Interviewer: A lone phenylalanine sits on a strand of this site, beside a helix. The target is HypA, a hydrogenase maturation nickel metallochaperone from Butyricicoccus: MHEGAVCREILLIAERAAQQHGIRDITGITLAVGAQSCVNPAQLQFFFEIAKQGTQASHAVLTIEQDDTITGARQEFVRGIEGD

The starting nanobody, numbered sequentially along its chain, is: QVQLVESGGGLVQAGGSLRLACIASGRTVSFDLMAWFRQAPGKEREFVAAINQNGGTTYYGESVKGRFTISRDNAKNTVYLQMNRLKPEDTAVYFCAALLNLEGNTITPSSVVFWGQGTQVTVSS

The two are predicted to dock like this:
Amino acid sequence: MHEGAVCREILLIAERAAQQHGIRDITGITLAVGAQSCVNPAQLQFFFEIAKQGTQASHAVLTIEQDDTITGARQEFVRGIEGD
Amino acid sequence: QVQLVESGGGLVQAGGSLRLACIASGRTVSFDLMAWFRQAPGKEREFVAAINQNGGTTYYGESVKGRFTISRDNAKNTVYLQMNRLKPEDTAVYFCAALLNLEGNTITPSSVVFWGQGTQVTVSS
């Protein structure tokens, strides 16, 4: 439940997806979170602004969406990325 | 890193059934879509089935509709493929896949972010 670790995983997933789709500059990342998530959105945004520096996502906006349909142990899902 | 491990493959006679499982392990952050693809000898990987994070939306390739069922158990972080009425044409390596693709009919191998290592399914006549 460390927001820093969640940010690193988000960035890993986003950069790998960008490579597969030929995206050079990631401009947006969407994370869906369930009601059982321990993630604090404000803290996650803070860590994301730091962790994204020097990456292909350095200009990306992280959008955090609440999704109450999420069940089970996994409570955070990367939903998509955008970019050029 | 996300690791995807398939199991349940094997040899089965035509008309038989198999159930494949895919267990996702590793990091806490997951993918909205999970899917099965297959690759027969000398052919490109083809889409088989996909399921979203809550199991409410499923997609099937035309050649498997009505015979295969995809499902998931989120408590076990596992995705299943139930394959009934198997045909020799279903012989292939079956791969579990994690995707960031959006809704619709654009699920292709290029949409896949992580692949499993595959499990062999052989259907004898």

How do they meet?

Designer: The binder's CDR1 pairs backbones with the target strand around that phenylalanine, F77, while CDR3 rests against the helix at I13, R16 and A17. Every structure here is predicted, and every outcome is computed from its interface rather than measured.

Interviewer: What about Q to L at position 53, in CDR2, with F to I at position 114, in CDR3?

Designer: Computed binding goes down. Q53 hydrogen-bonds to the target's T69 and touches I70 and F77, while F114 lies against R16. The candidate has no reliable pose, and neither mutation can be blamed alone.

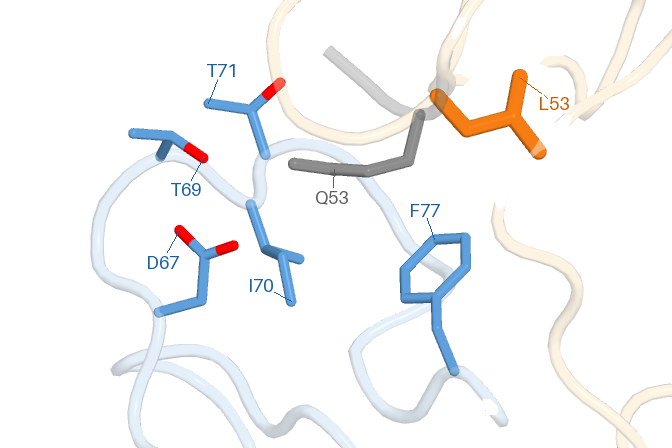
Q to L at position 53, overlaid on the parent pose near T69, I70 and F77, with the old side chain gray, the new orange and target residues blue. The close-ups each come from a single predicted structure, whose polar contacts are dashed; a bond that most other predictions lack is treated as absent in the text.

Interviewer: And V to D at position 112, in CDR3?

Designer: That is predicted to weaken binding. V112 only grazes the target's Q20, and the aspartate leaves the pose uncertain.

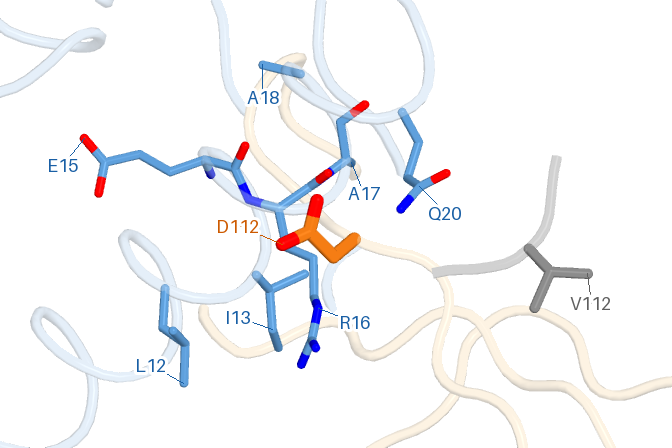
V to D at position 112, overlaid on the parent pose near R16, A17 and Q20.

Interviewer: V to M at position 112?

Designer: Methionine is predicted to be harmful too, again without a dependable pose. It is uncharged, so charge cannot explain both results.

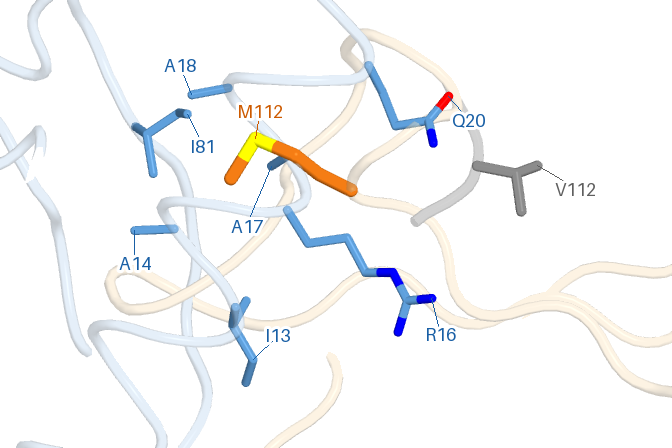
V to M at position 112, overlaid on the parent pose near R16, A17 and Q20.

Interviewer: V to R at position 29, in CDR1?

Designer: It is predicted to impair binding. V29 nestles among the target's V6, E9, I13 and E76. A long, charged side chain probably fits poorly there, though no clear pose emerges.

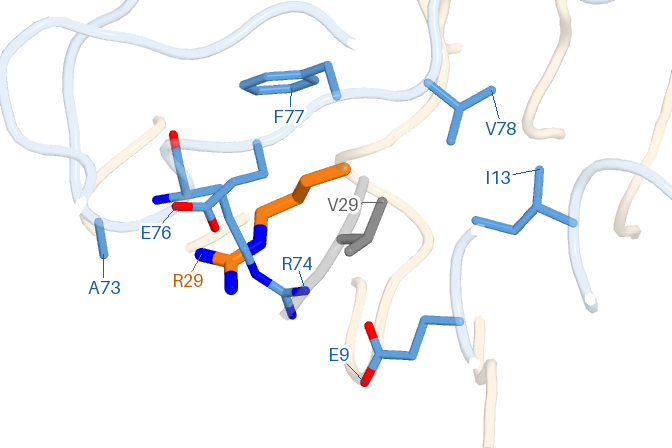
V to R at position 29, overlaid on the parent pose near E9, I13 and E76.

Interviewer: V to I at position 112?

Designer: Computed binding drops, and the pose is unresolved. Valine's marginal contact doesn't explain why even one added carbon matters.

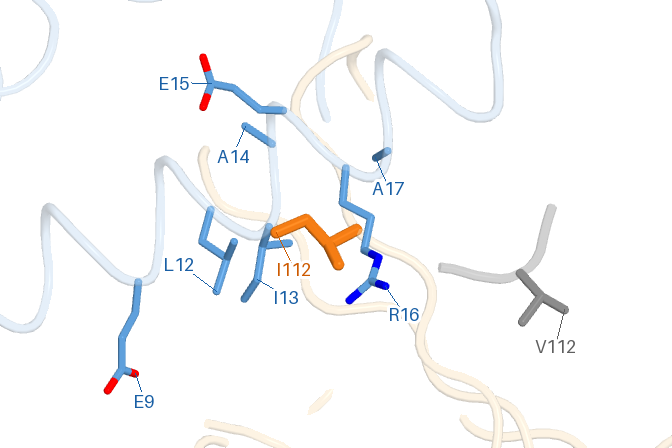
V to I at position 112, overlaid on the parent pose near I13, R16 and A17.

Interviewer: L to G at position 100, in CDR3?

Designer: This is predicted to be harmful. L100 bridges the target's I13, A17 and V78. Glycine removes a hydrophobic side chain this arrangement may need, and no trustworthy pose results. The parent sequence remains the starting design.

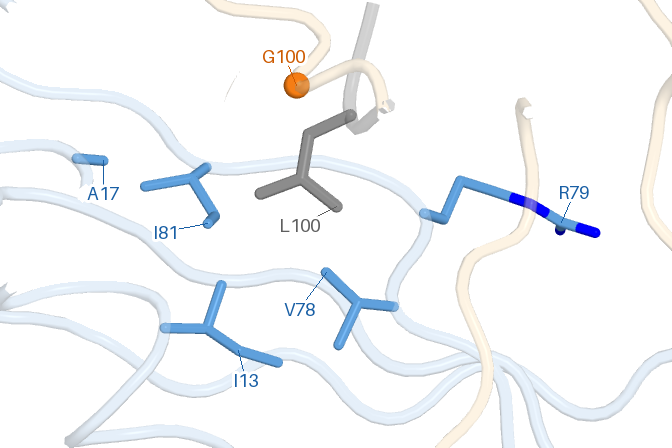
L to G at position 100, near I13, A17 and V78.

Interviewer: R to F at position 27, in CDR1?

Designer: Computed binding goes up sharply, making this the parent sequence. Both residues touch the target's E9 and hydrogen-bond to R74 through the backbone. Nearby, the binder's T28 gains a bond to R74, and V29 and F31 reach V78, though V29 leaves I13. The ring may seat the loop better.

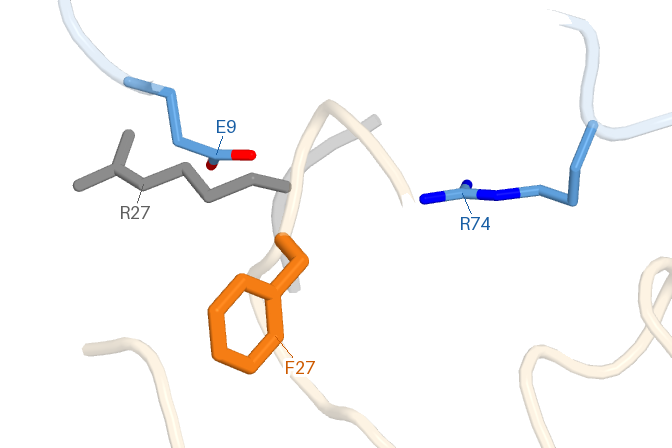
R to F at position 27, near E9 and R74.

Interviewer: N to R at position 54, in CDR2?

Designer: It is predicted to weaken binding. Arginine trades a hydrogen bond to the target's T69 for a salt bridge with D67 and contact with A32, I70 and F77. But it approaches the positive R79, and the binder's Q53 loses T69 and I70, which may outweigh those gains.

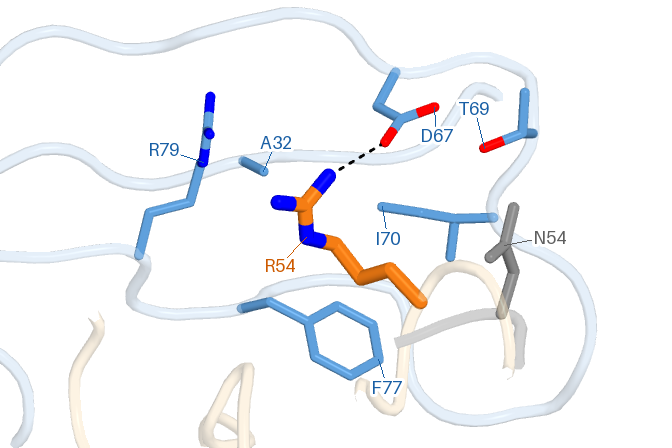
N to R at position 54, near D67, T69 and R79.

Interviewer: F to E at position 27?

Designer: Computed binding falls steeply. The contacts with E9 and R74 persist, but glutamate probably repels E9, and the binder's F31 loses V78. Charge seems only part of it, since arginine also trails phenylalanine.

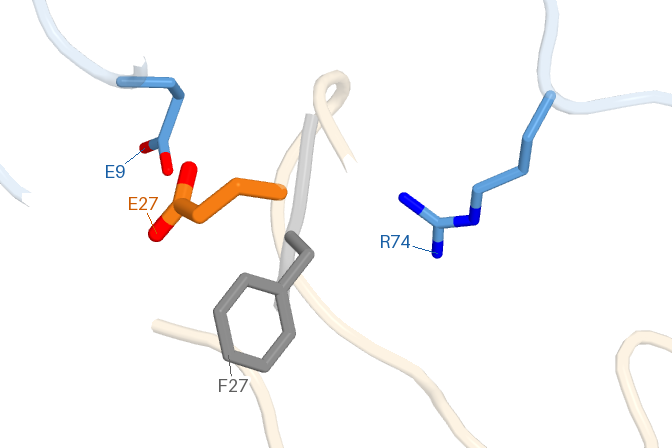
F to E at position 27, near E9 and R74.

Interviewer: N to R at position 101, in CDR3?

Designer: That is predicted to strengthen binding, and it joins F27 in the parent sequence. Backbone pairing with the target's R79 extends to I81, although F27 loses E9. Longer pairing may help, but the side chain's role is unclear.

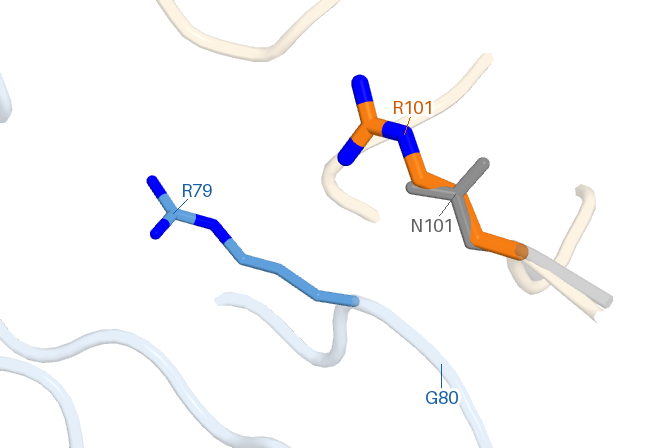
N to R at position 101, near R79 and G80.

Interviewer: T to Y at position 28, in CDR1, with L to S at position 102, in CDR3?

Designer: Together they are predicted to be very harmful. Tyrosine gives up threonine's side-chain hydrogen bond to the target's E9 and its contact with V6. Serine loses leucine's hold on H21 and I81. Either loss could matter.

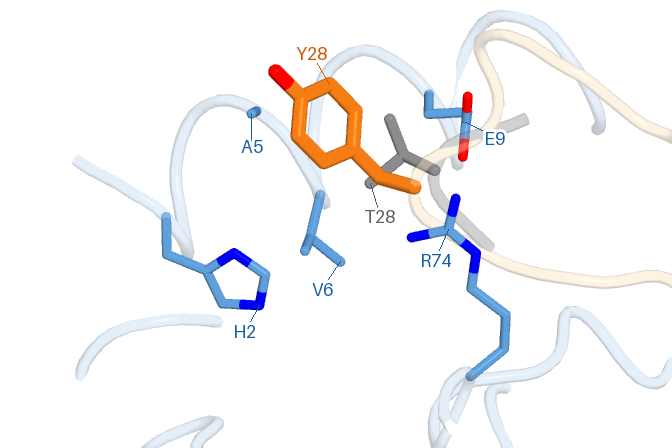
T to Y at position 28, near A5, V6 and E9.

Interviewer: F to R at position 27, with R to Q at position 101?

Designer: Computed binding goes far down. R27 touches the target's E9, but Q101 makes no lasting contact, and the binder's V29 loses I10, E76 and V78. Both loops seem to loosen, and the blame cannot be divided.

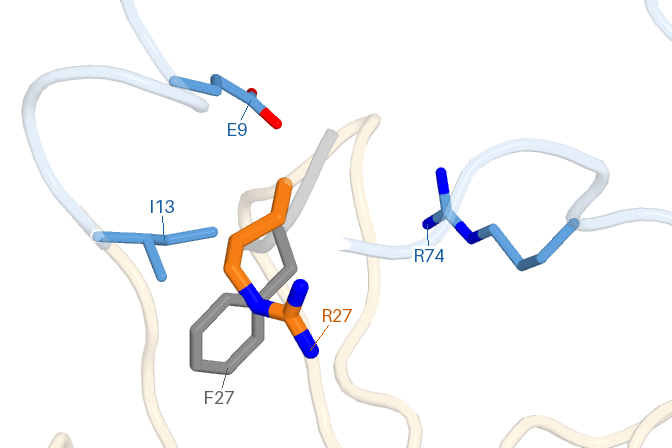
F to R at position 27, near E9, I13 and R74.

Interviewer: V to I at position 113, in CDR3?

Designer: It is predicted to impair binding. Isoleucine keeps valine's contacts with the target's R16, A17 and Q20, but the binder's R101 loses its bond to I81. The extra bulk may nudge the loop in this pose.

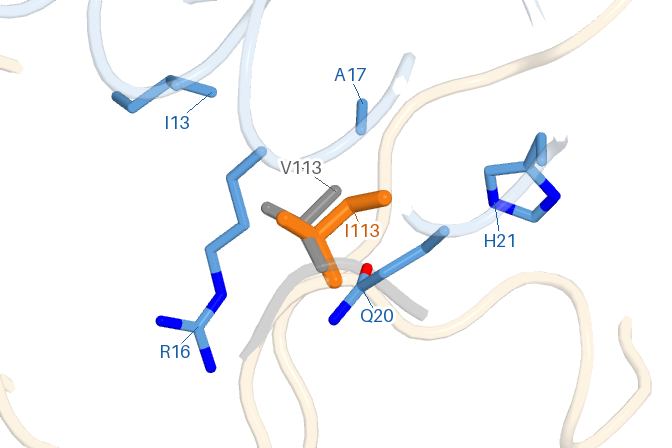
V to I at position 113, near R16, A17 and Q20.

Interviewer: N to R at position 54, now alongside R101?

Designer: Here it is predicted to weaken binding greatly. Again it exchanges the target's T69 for D67, approaches R79 and costs Q53 its hydrogen bond. One salt bridge apparently cannot pay for that disruption.

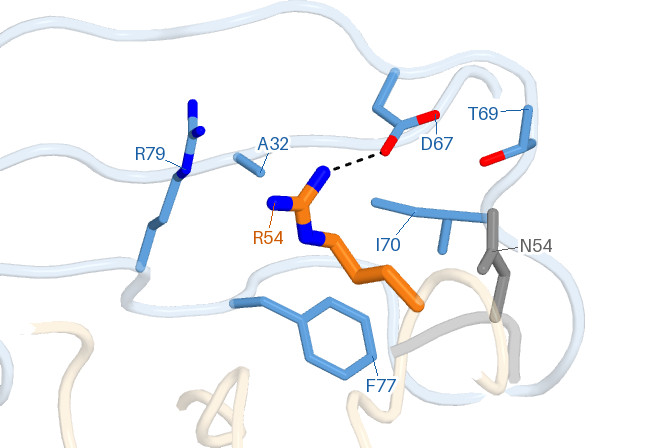
N to R at position 54, near D67, T69, F77 and R79.

Interviewer: Q to M at position 53, with R to F at position 101?

Designer: Computed binding plunges. The parent's Q53 bonds to the target's T69, and R101 pairs with R79 and I81. With no credible pose for this candidate, the cause stays open.

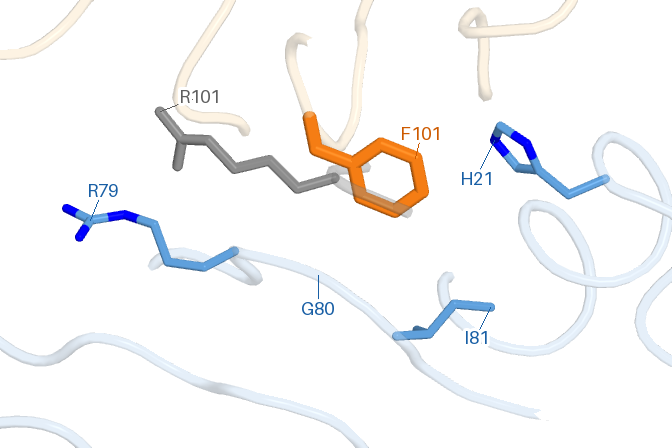
R to F at position 101, near R79, G80 and I81.

Interviewer: S to M at position 110, in CDR3?

Designer: This is predicted to be helpful and enters the parent sequence. Both residues make the same backbone hydrogen bond to the target's H21, so the contacts don't explain the gain.

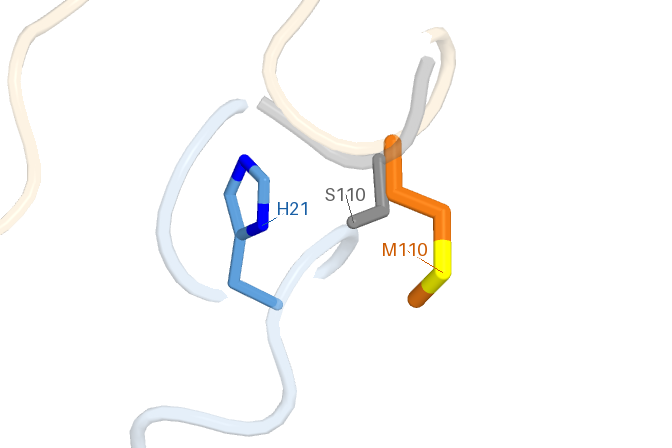
S to M at position 110, near H21.

Interviewer: D to E at position 32, in CDR1?

Designer: It is predicted to impair binding severely. The salt bridge to the target's R79 and backbone pairing with V78 survive, but the binder's S30 loses its bond to R74, and F31 loses V78. The longer side chain may displace its neighbors.

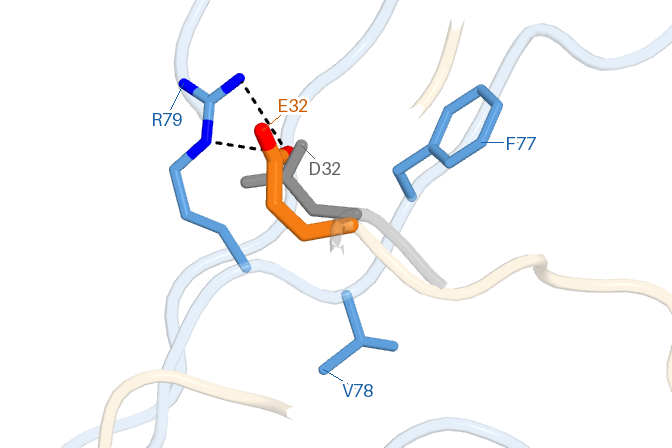
D to E at position 32, near F77, V78 and R79.

Interviewer: L to G at position 100, with V to I at position 113?

Designer: The pair is predicted to improve binding and is carried forward. The pose shifts. G100 merely brushes the target's R79, while I113 moves from R16 and A17 onto V78, R79 and I81, its backbone bonding to H21. The binder's V2 and F27 now reach I13. Each mutation lowers computed binding alone in an earlier parent, so glycine may make room for isoleucine.

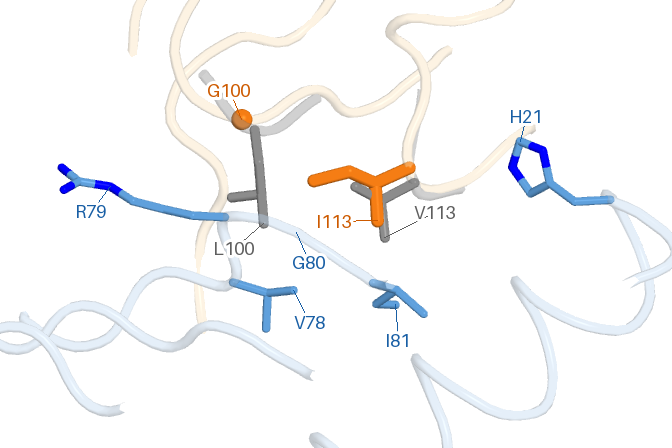
L to G at position 100 and V to I at position 113, with the old binder overlaid on the new pose near H21, V78 and I81.

Interviewer: S to W at position 30, in CDR1?

Designer: Computed binding goes down heavily. Tryptophan keeps the backbone pairing with the target's E76 and V78 and still touches F77, but loses R74, as does the binder's V29 backbone. The ring is probably too bulky here.

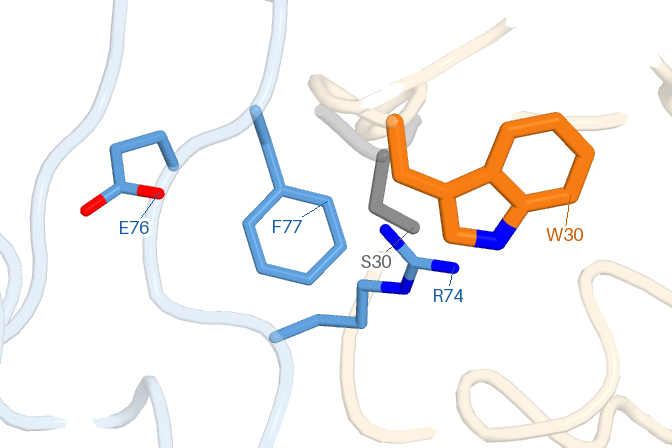
S to W at position 30, near R74, E76 and F77.

Interviewer: Which design comes out best?

Designer: The one carrying F27, G100, R101, M110 and I113. It has a confidently modelled interface and is predicted to bind far better than the start: QVQLVESGGGLVQAGGSLRLACIASGFTVSFDLMAWFRQAPGKEREFVAAINQNGGTTYYGESVKGRFTISRDNAKNTVYLQMNRLKPEDTAVYFCAALGRLEGNTITPMSVIFWGQGTQVTVSS

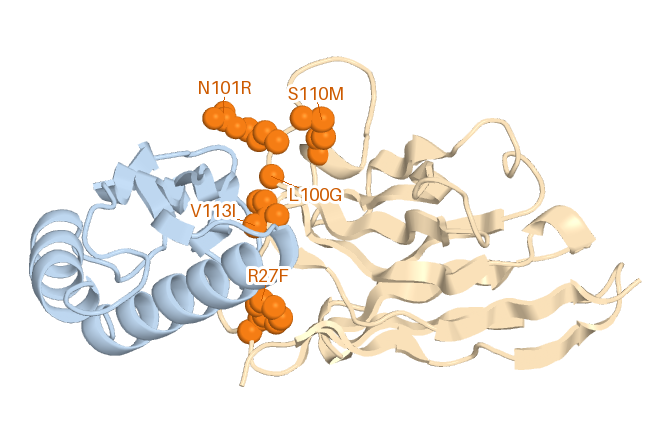
The final complex, with the target pale blue, the binder pale orange and side chains that differ from the start as orange spheres.

Interviewer: So what does this target want?

Designer: The predictions favor backbone pairing with its strand at E76 and V78, and hydrophobic cover over I13, V78 and I81. In the binder's CDR1, that means aromatic F27 and F31 at I13, T28 bonding to E9, compact V29 and S30, and short, acidic D32 facing R79.

In CDR3, they favor R101, which bridges to the target's E65 in the final pose, M110, and G100 together with I113. V112 bonds to H21 through its backbone, and F114 covers I13 and R16.

They disfavor charge at binder positions 27 and 29, bulk at 30, a longer acid at 32 and arginine at 54. Every replacement tried at 112 also lowers computed binding, though all are in the starting sequence.